Sequence variants of a minibinder against a THUMP domain

The starting design was an 89-residue minibinder set against the THUMP domain of a probable tRNA sulfurtransferase from Thermus thermophilus. Its third strand paired with a strand of the target, joining the two sheets, while its fourth strand, second helix and nearby loops added side-chain contacts. All structures were computed, and the effect of each mutation was inferred from those predictions rather than measured.

Target sequence: PEAKARLQDTLGVERFARVHRTPPDLEALKAALEKALEGQAFGSFRITAKRSDKAFPLTSPEIERALGAFVKGKTGAPVRLKGAEREFVVRVLPGAALLEVER

Starting binder sequence: SFYERIRRYGEEILREIERRLSIRAELIREETGEVLASNGPVPEGEWIVTFLAERGDRPHILLRGRDRPITEADLRRVRRIIRRRLAAQ

A model of the two together, with the target as the first chain:
């Protein structure tokens, strides 16, 4: 993990993740999360939000809280900030949002 | 700069990727949302994100196979095409 992170920083990091691309709003992200949750089971989870669009009306913690409440309501699984079985990474860019699905 | 190289060469690179691998792609500067290069419309759906950074900033590449899932081999081929083309500039 540390060697991987270092390689990712030296020459233009090349990391690939599967994402769902949505409009940059919470309702679209919730819809994408709902689809990503179909057929999935996990004992705990967390949401990590990375906001590059400084004009977006919510901060990263606010996005994390909103999406976390949504997933907890859908699955009943508790949020765990360390050691979560499932992590949903969300990036909010100007013009788009990306929901990464951990492999 | 890295972003200027992507602006200048990125569309031709992405067209090669589409021709050879049938992969739709965009390169997006994460910090600003600027589409630096594209080989066509990128519809909603499952996509693969990669990023290249020179000084901590990075574009995202959104990839989708036209009528098939993108494999790890596809991702390696995409990475090699991008690296080779940018290095040859």

Residues below belong to the binder unless assigned to the target. Gly45, Trp47, Val49 and Phe51 made backbone hydrogen bonds with target Arg21, Val19, Ala17 and Glu14, respectively. Thr50, Leu63, Leu75 and Arg79 gathered around target Phe16. Salt bridges tied Glu30, Glu46 and Glu72 to target Arg91, Arg18 and Arg103, in that order. Each round was made from, and compared with, the best design so far, called the reference.

In round 1, Thr50Leu + Glu54Arg was predicted to strengthen binding. Both positions lay on the third strand. Threonine had touched only target Phe16, whereas the larger, nonpolar leucine also reached target Val13. Glu54 had lacked a steady partner, and arginine there formed a salt bridge with target Glu14. Either mutation could have been responsible, and both passed into the new reference.

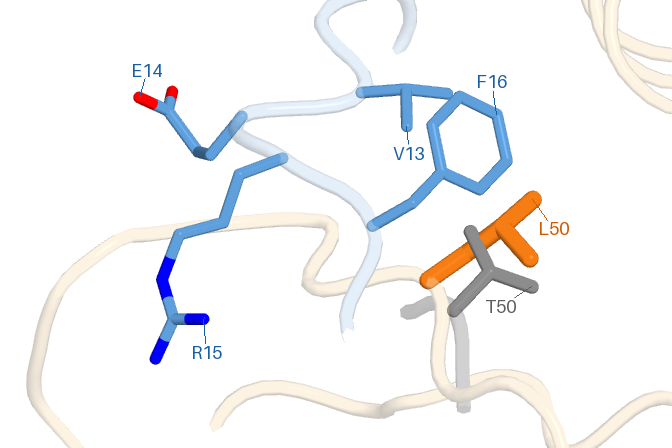
Thr50Leu beside target Val13 and Phe16, with the old side chain in gray, the new one in orange and target residues in blue. Dashes in these pictures mark polar contacts in a single prediction; the text counts only contacts that most of the models share.

Round 2 tested Gly33Phe + His60Tyr, and the variant was predicted to bind more weakly. The loop glycine had only grazed target Leu93 and Pro94, while phenylalanine lay against both and against target Ser52. On the fourth strand, tyrosine traded a marginal contact with target Arg91 for packing against target Leu98. Arg54 lost its salt bridge, which may have outweighed the added packing.

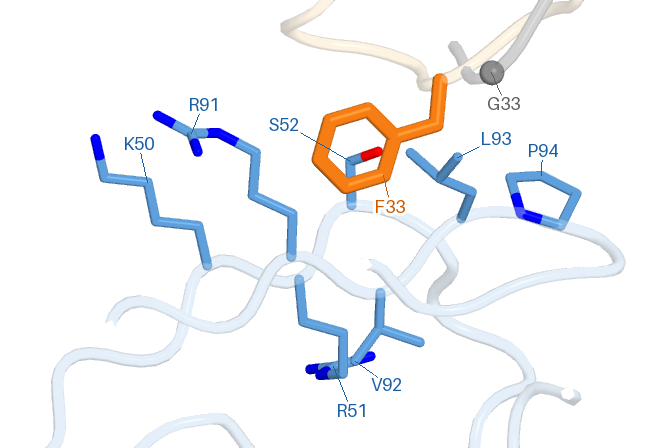
Gly33Phe near target Ser52, Leu93 and Pro94.

Glu30Trp + Val49Tyr + Ile82Met + Gln89Trp, in round 3, was predicted to be damaging. Glu30 had held target Arg91 by charge and target Ser52 through its backbone, and the neutral, bulky tryptophan merely brushed them. Tyr49 kept its strand pairing and reached target Leu98, but Met82 and Trp89 gave up contacts with target Val13 and Leu7. The loss of the Glu30 and Arg54 salt bridges was one plausible cause.

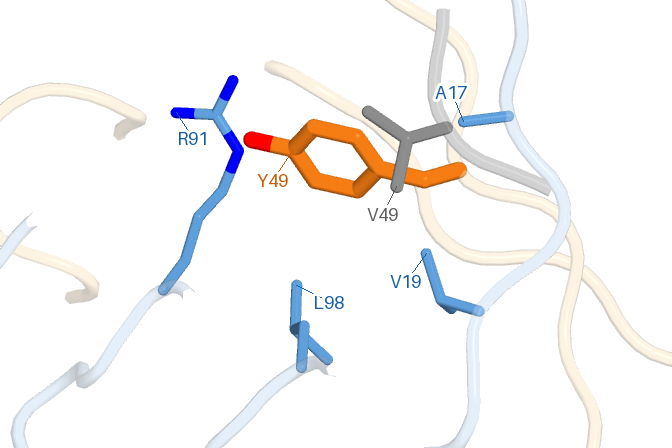
Val49Tyr among target Ala17, Val19, Arg91 and Leu98.

In round 4, Gly33Ser + Ile48Gln was predicted to diminish binding. Serine added a hydrogen bond to the backbone of target Pro94. On the pairing strand, Ile48 had rested against target Phe16, and the polar glutamine leaned on target Arg18 instead. A loop hydrogen bond may have been poor compensation for that nonpolar contact and for the Arg54 salt bridge, which also disappeared.

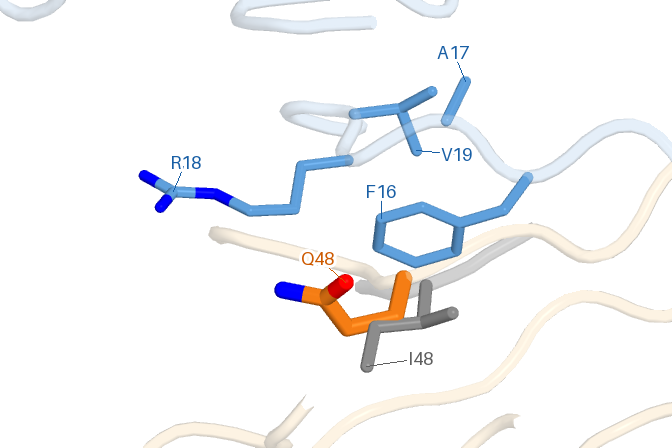
Ile48Gln alongside target Phe16 and Arg18.

Round 5 introduced Gly33Phe + Val49Arg, a pair predicted to weaken binding. The binder could not be placed reliably, so its new contacts were unknown. Val49 had packed against target Val19, and arginine would bring a positive charge to that nonpolar spot near target Arg91. Since Phe33 had allowed a defined complex in round 2, Arg49 was the likelier cause, though it was not tested alone.

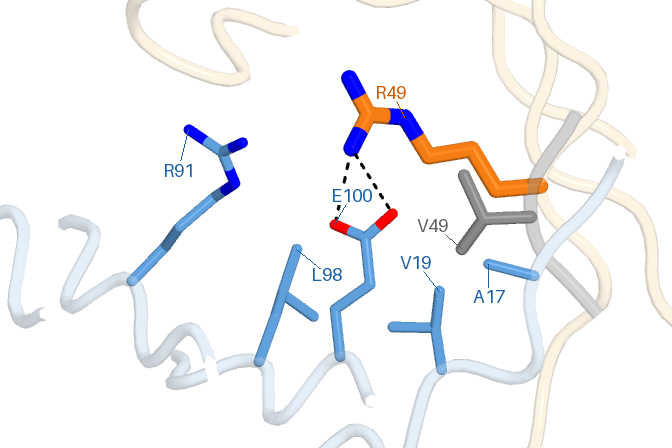
Val49Arg with target Val19, Arg91, Leu98 and Glu100.

The round 6 variant, Ile48Arg + Arg83His, was predicted to bind more weakly. Arg48 left target Phe16 and sat close to target Arg18 and Arg103, where like charges probably repelled it. His83, on the second helix, packed more fully against target Leu11 than arginine had. Elsewhere Glu46 gained a salt bridge with target Arg18, while Arg54 lost its own.

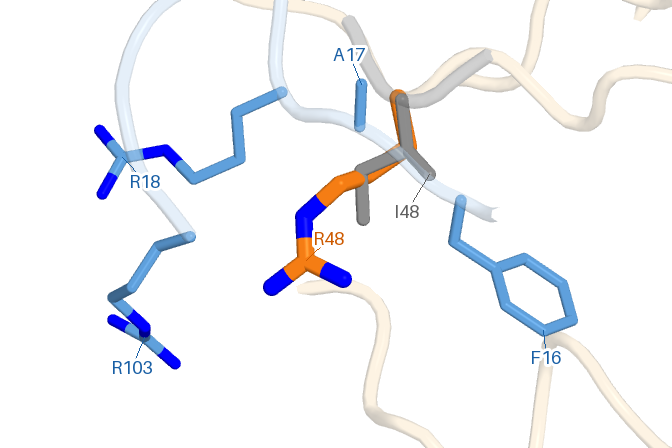
Ile48Arg near target Phe16, Arg18 and Arg103.

In round 7, Glu46Trp + Arg54Asn was predicted to be damaging. Glu46 had touched target His20, and tryptophan spread further, over target Val19, Ala36 and Val101. The short, neutral Asn54 met target Thr10 in place of the salt bridge with target Glu14. Removing either charge may have cost more than the broader packing returned.

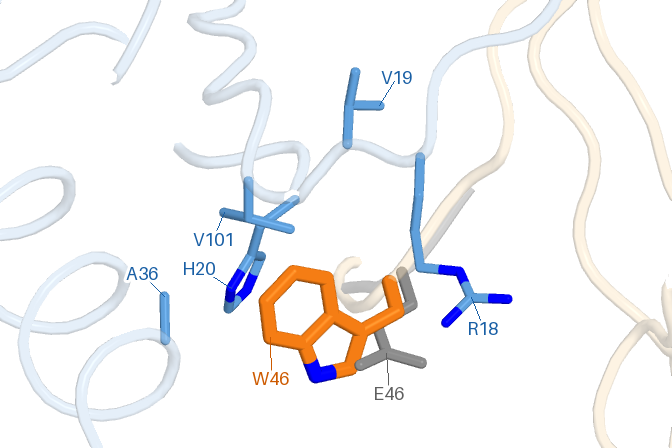
Glu46Trp beside target Val19, His20, Ala36 and Val101.

Ile48Met + Leu62Met followed in round 8 and was predicted to diminish binding. Met48 kept target Phe16 and added target Ala17 and Arg18, while Met62, on the fourth strand, touched target Arg21 and Leu98 as leucine had. Apart from reduced packing by Arg54, the contacts offered little explanation. Two flexible methionines may have been costlier to hold in place than the branched residues they replaced.

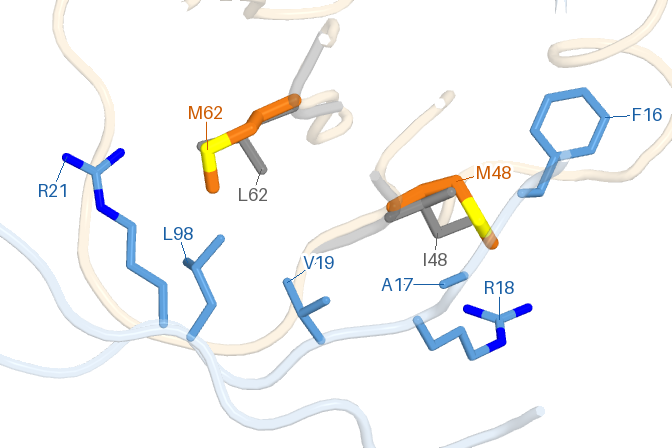
Ile48Met and Leu62Met with target Phe16, Arg18, Arg21 and Leu98.

Round 9 combined Glu30Leu + Gly45Ile + Leu50Val + Leu62Met, which was predicted to weaken binding. Leu30 lay against target Arg91 and Leu93 but could not form the salt bridge. Ile45 lost glycine's backbone hydrogen bond with target Arg21, and Met62 and Val42 also stopped packing against that residue. Val50 retained leucine's partners, so the harm more likely arose around the two target arginines.

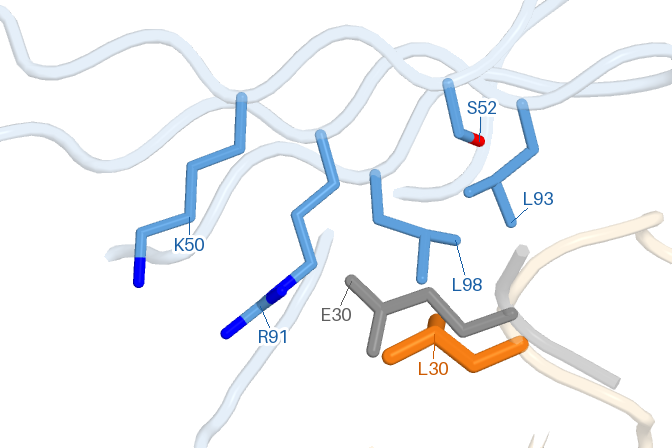
Glu30Leu near target Ser52, Arg91 and Leu93.

With Trp47Phe + Leu52Lys + Arg79Leu + Arg83Gln, the round 10 design was predicted to bind more weakly. Phe47 preserved the backbone bond to target Val19 and touched target Arg21, and position 52 remained peripheral. Arg79 had hydrogen-bonded to the backbone of target Val13 and packed against target Phe16. Leucine, whose side chain cannot donate such a bond, contacted target Leu7 and Leu11, while Gln83 met target Thr10 and Leu11. These helix contacts may not have replaced what Arg79 supplied.

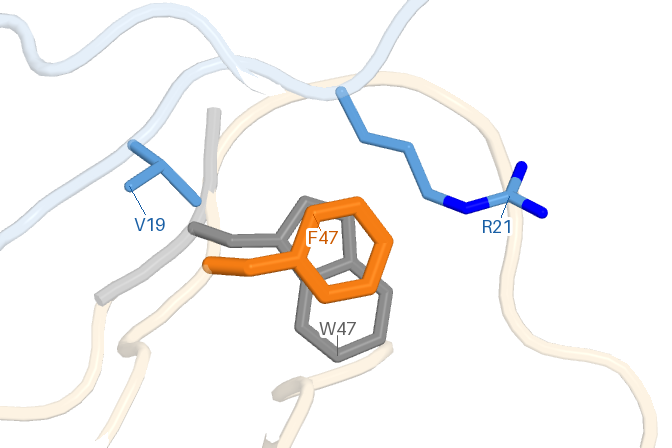
Trp47Phe beside target Val19 and Arg21.

In round 11, Gly33Ser + Glu46Phe + Phe51Tyr + Leu52Glu was predicted to be damaging. Phe51 had paired with the backbone of target Glu14 and Arg15 and packed against target Arg15 and Arg91. Tyrosine kept none of this, and the binder shifted, losing the Arg54 salt bridge. Ser33 and Phe46 touched target Pro94 and Val19, respectively, and Glu52 made little contact. Unpairing at this end of the strand was a likely cause.

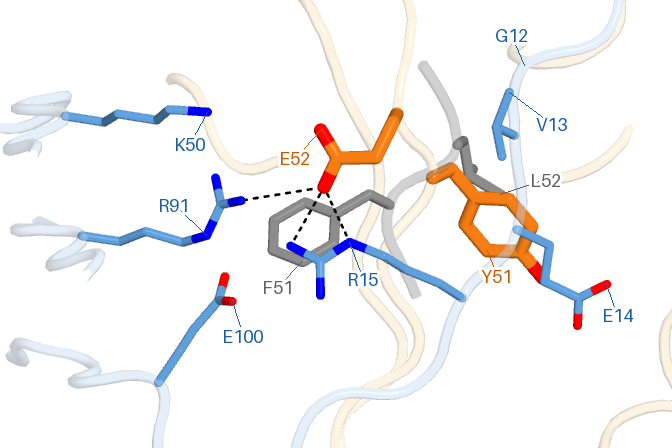
Phe51Tyr and Leu52Glu near target Val13, Glu14, Arg15 and Arg91.

Round 12 tested Arg5Met + Leu50Phe + His60Asp + Leu86Phe, a set predicted to diminish binding. No dependable arrangement of the complex emerged, so contacts could not explain the result. In the reference, Leu50 had packed against target Val13 and Phe16, and Leu86 against target Leu11, whereas Arg5 and His60 made little or no contact. Aromatic rings may have crowded the two leucine sites.

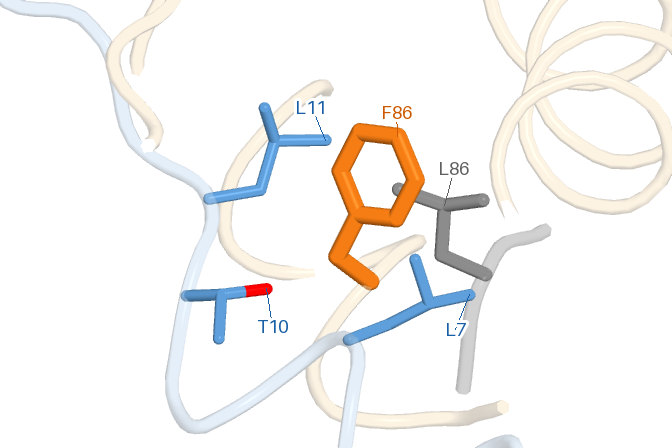
Leu86Phe with target Leu7, Thr10 and Leu11.

Val49Met + Pro59Leu, in round 13, was predicted to boost binding greatly. Methionine kept valine's backbone bond to target Ala17 and its contact with target Val19, and its longer chain reached target Arg91. Pro59 had no steady partner, while leucine met target Leu11 and may also have suited the fourth strand better. Phe51 and Leu52 gained packing against target Phe16 and Val13, although Glu26 and Arg54 lost their salt bridges. The pair, whose effects were not separated, entered the reference.

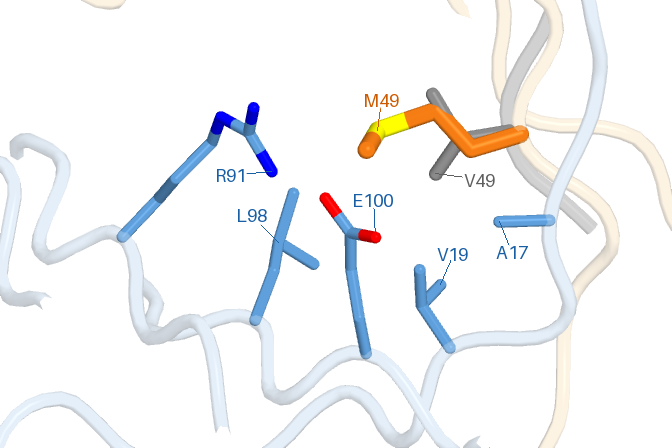
Val49Met among target Ala17, Val19, Arg91 and Leu98.

In round 14, Pro43Tyr + Gly45Trp + Trp47Leu + Arg55Glu was predicted to weaken binding severely. Trp45 touched target His20 and Lys35 but gave up the backbone bond with target Arg21. Leu47 lost both the backbone bond with target Val19 and the packing against target Arg21. Loop positions 43 and 55 were marginal before and after, which pointed to the loss of two neighboring strand links as the main cost.

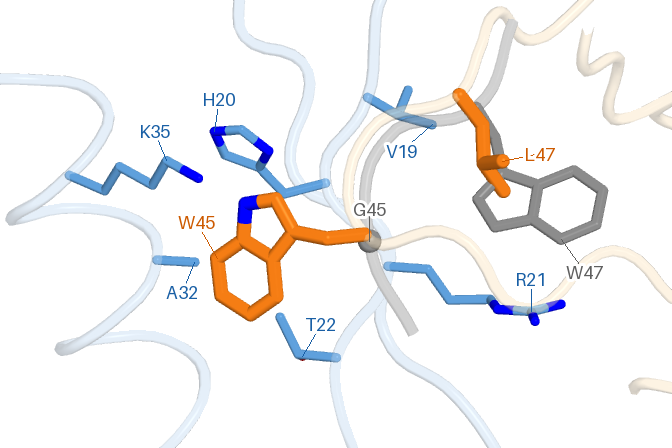
Gly45Trp and Trp47Leu near target Val19, His20, Arg21 and Lys35.

The round 15 variant, Glu26Arg + Phe51Trp, was predicted to bind far more weakly. Glu26, on the first strand, had lain just within reach of target Arg21, and arginine made no steady contact, possibly through repulsion. Trp51 kept the backbone bonds and the contact with target Arg91 but exchanged packing against target Arg15 and Phe16 for target Glu14. Ile48, Leu52 and His60 also lost contacts, suggesting that the larger ring fitted poorly.

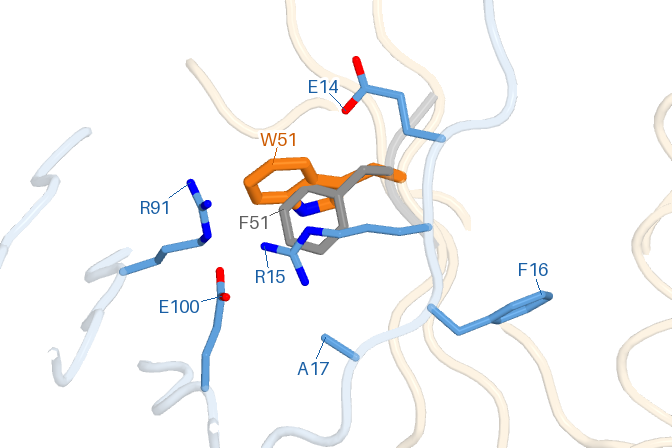
Phe51Trp beside target Glu14, Arg15, Phe16 and Arg91.

Round 16 introduced Gly45Pro + Met49Val + Leu50Thr + Leu52Pro, and the design was predicted to bind more tightly. The binder shifted, and its strand pairing slid by one residue. Glu46, Ile48 and Thr50 took over the backbone bonds previously made by positions 47, 49 and 51. Val49 now faced target Val13 and Phe16. Pro45 packed against target Val19 and Arg21 in place of glycine's hydrogen bond, while Pro52 kept only slight contact where leucine had met target Leu11 and Val13. Proline lacks a backbone amide hydrogen, so the flanking prolines may have favored the new register. Glu26 regained its salt bridge with target Arg21, and all four mutations were carried forward.

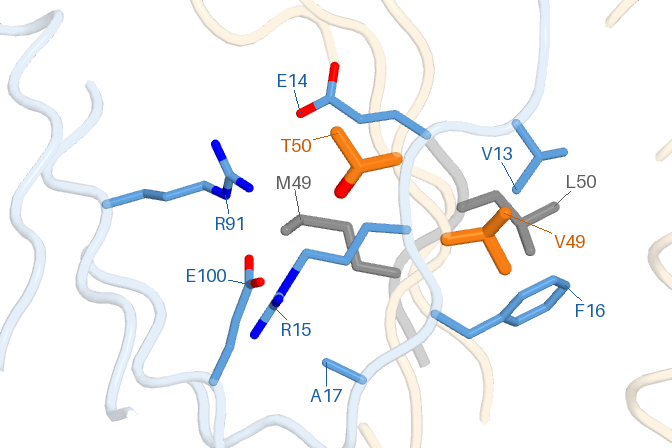
Met49Val and Leu50Thr along target Val13, Glu14, Arg15, Phe16 and Ala17.

In round 17, Trp47Tyr + Ile48Val was predicted to be tolerated, leaving binding about the same. Tyrosine kept target Arg18 and Arg103 but lost tryptophan's contacts with target Phe16 and Ala17. Valine, β-branched like isoleucine, reproduced the backbone bond to target Ala17 and the packing against target Ala17, Val19 and Glu100. The preserved pairing may explain the even result, and the reference was retained.

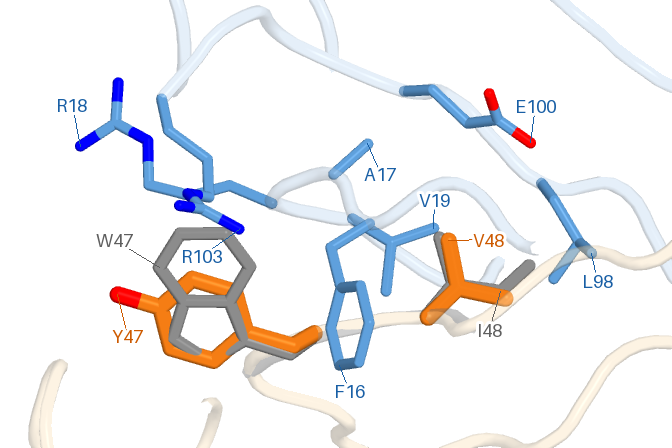
Trp47Tyr and Ile48Val with target Ala17, Arg18, Val19, Glu100 and Arg103.

The best design overall was that of round 16, which had a confidently modelled interface and was predicted to bind far more tightly than the start. Positions 49 and 50 had returned to their starting residues, leaving a net change of Gly45Pro + Leu52Pro + Glu54Arg + Pro59Leu.

Final binder sequence: SFYERIRRYGEEILREIERRLSIRAELIREETGEVLASNGPVPEPEWIVTFPARRGDRLHILLRGRDRPITEADLRRVRRIIRRRLAAQ

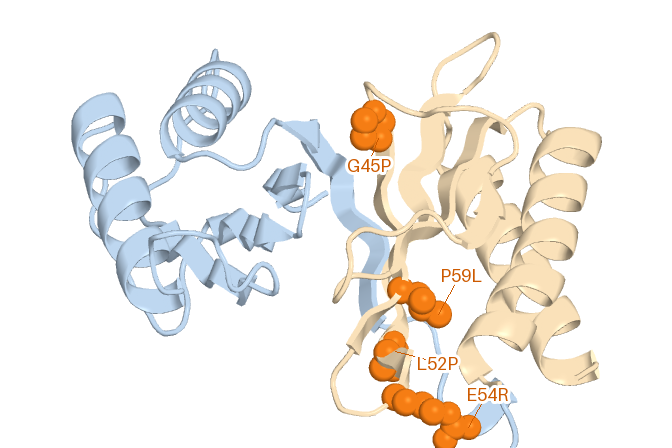
The final complex, with the target in pale blue, the binder in pale orange and side chains that differ from the start as orange spheres.

Taken together, the predictions favored a binder strand with unbroken backbone pairing along target Glu14 to Val19, supplied in the best design by positions 46, 48 and 50 between two prolines. In that register they favored an aromatic residue at 47, against target Arg18 and Arg103, and a branched nonpolar one at 48, against target Val19. Val49, Leu75 and the long side chain of Arg79 covered target Phe16, while the nonpolar Phe2, Ile6, Phe51 and Leu86 covered target Leu11, and Leu62 met target Arg21 and Leu98. Acidic residues at 26, 30 and 72 matched target Arg21, Arg91 and Arg103.

The predictions disfavored variants that placed positive charge near those target arginines, removed their acidic partners, or broke strand hydrogen bonds without replacing them. Variants with larger aromatic residues at 33, 45, 46, 49 or 51 also fared worse in the original register, even when they added contacts. Because every mutation was tested in company, these preferences apply more firmly to the combinations than to any single residue.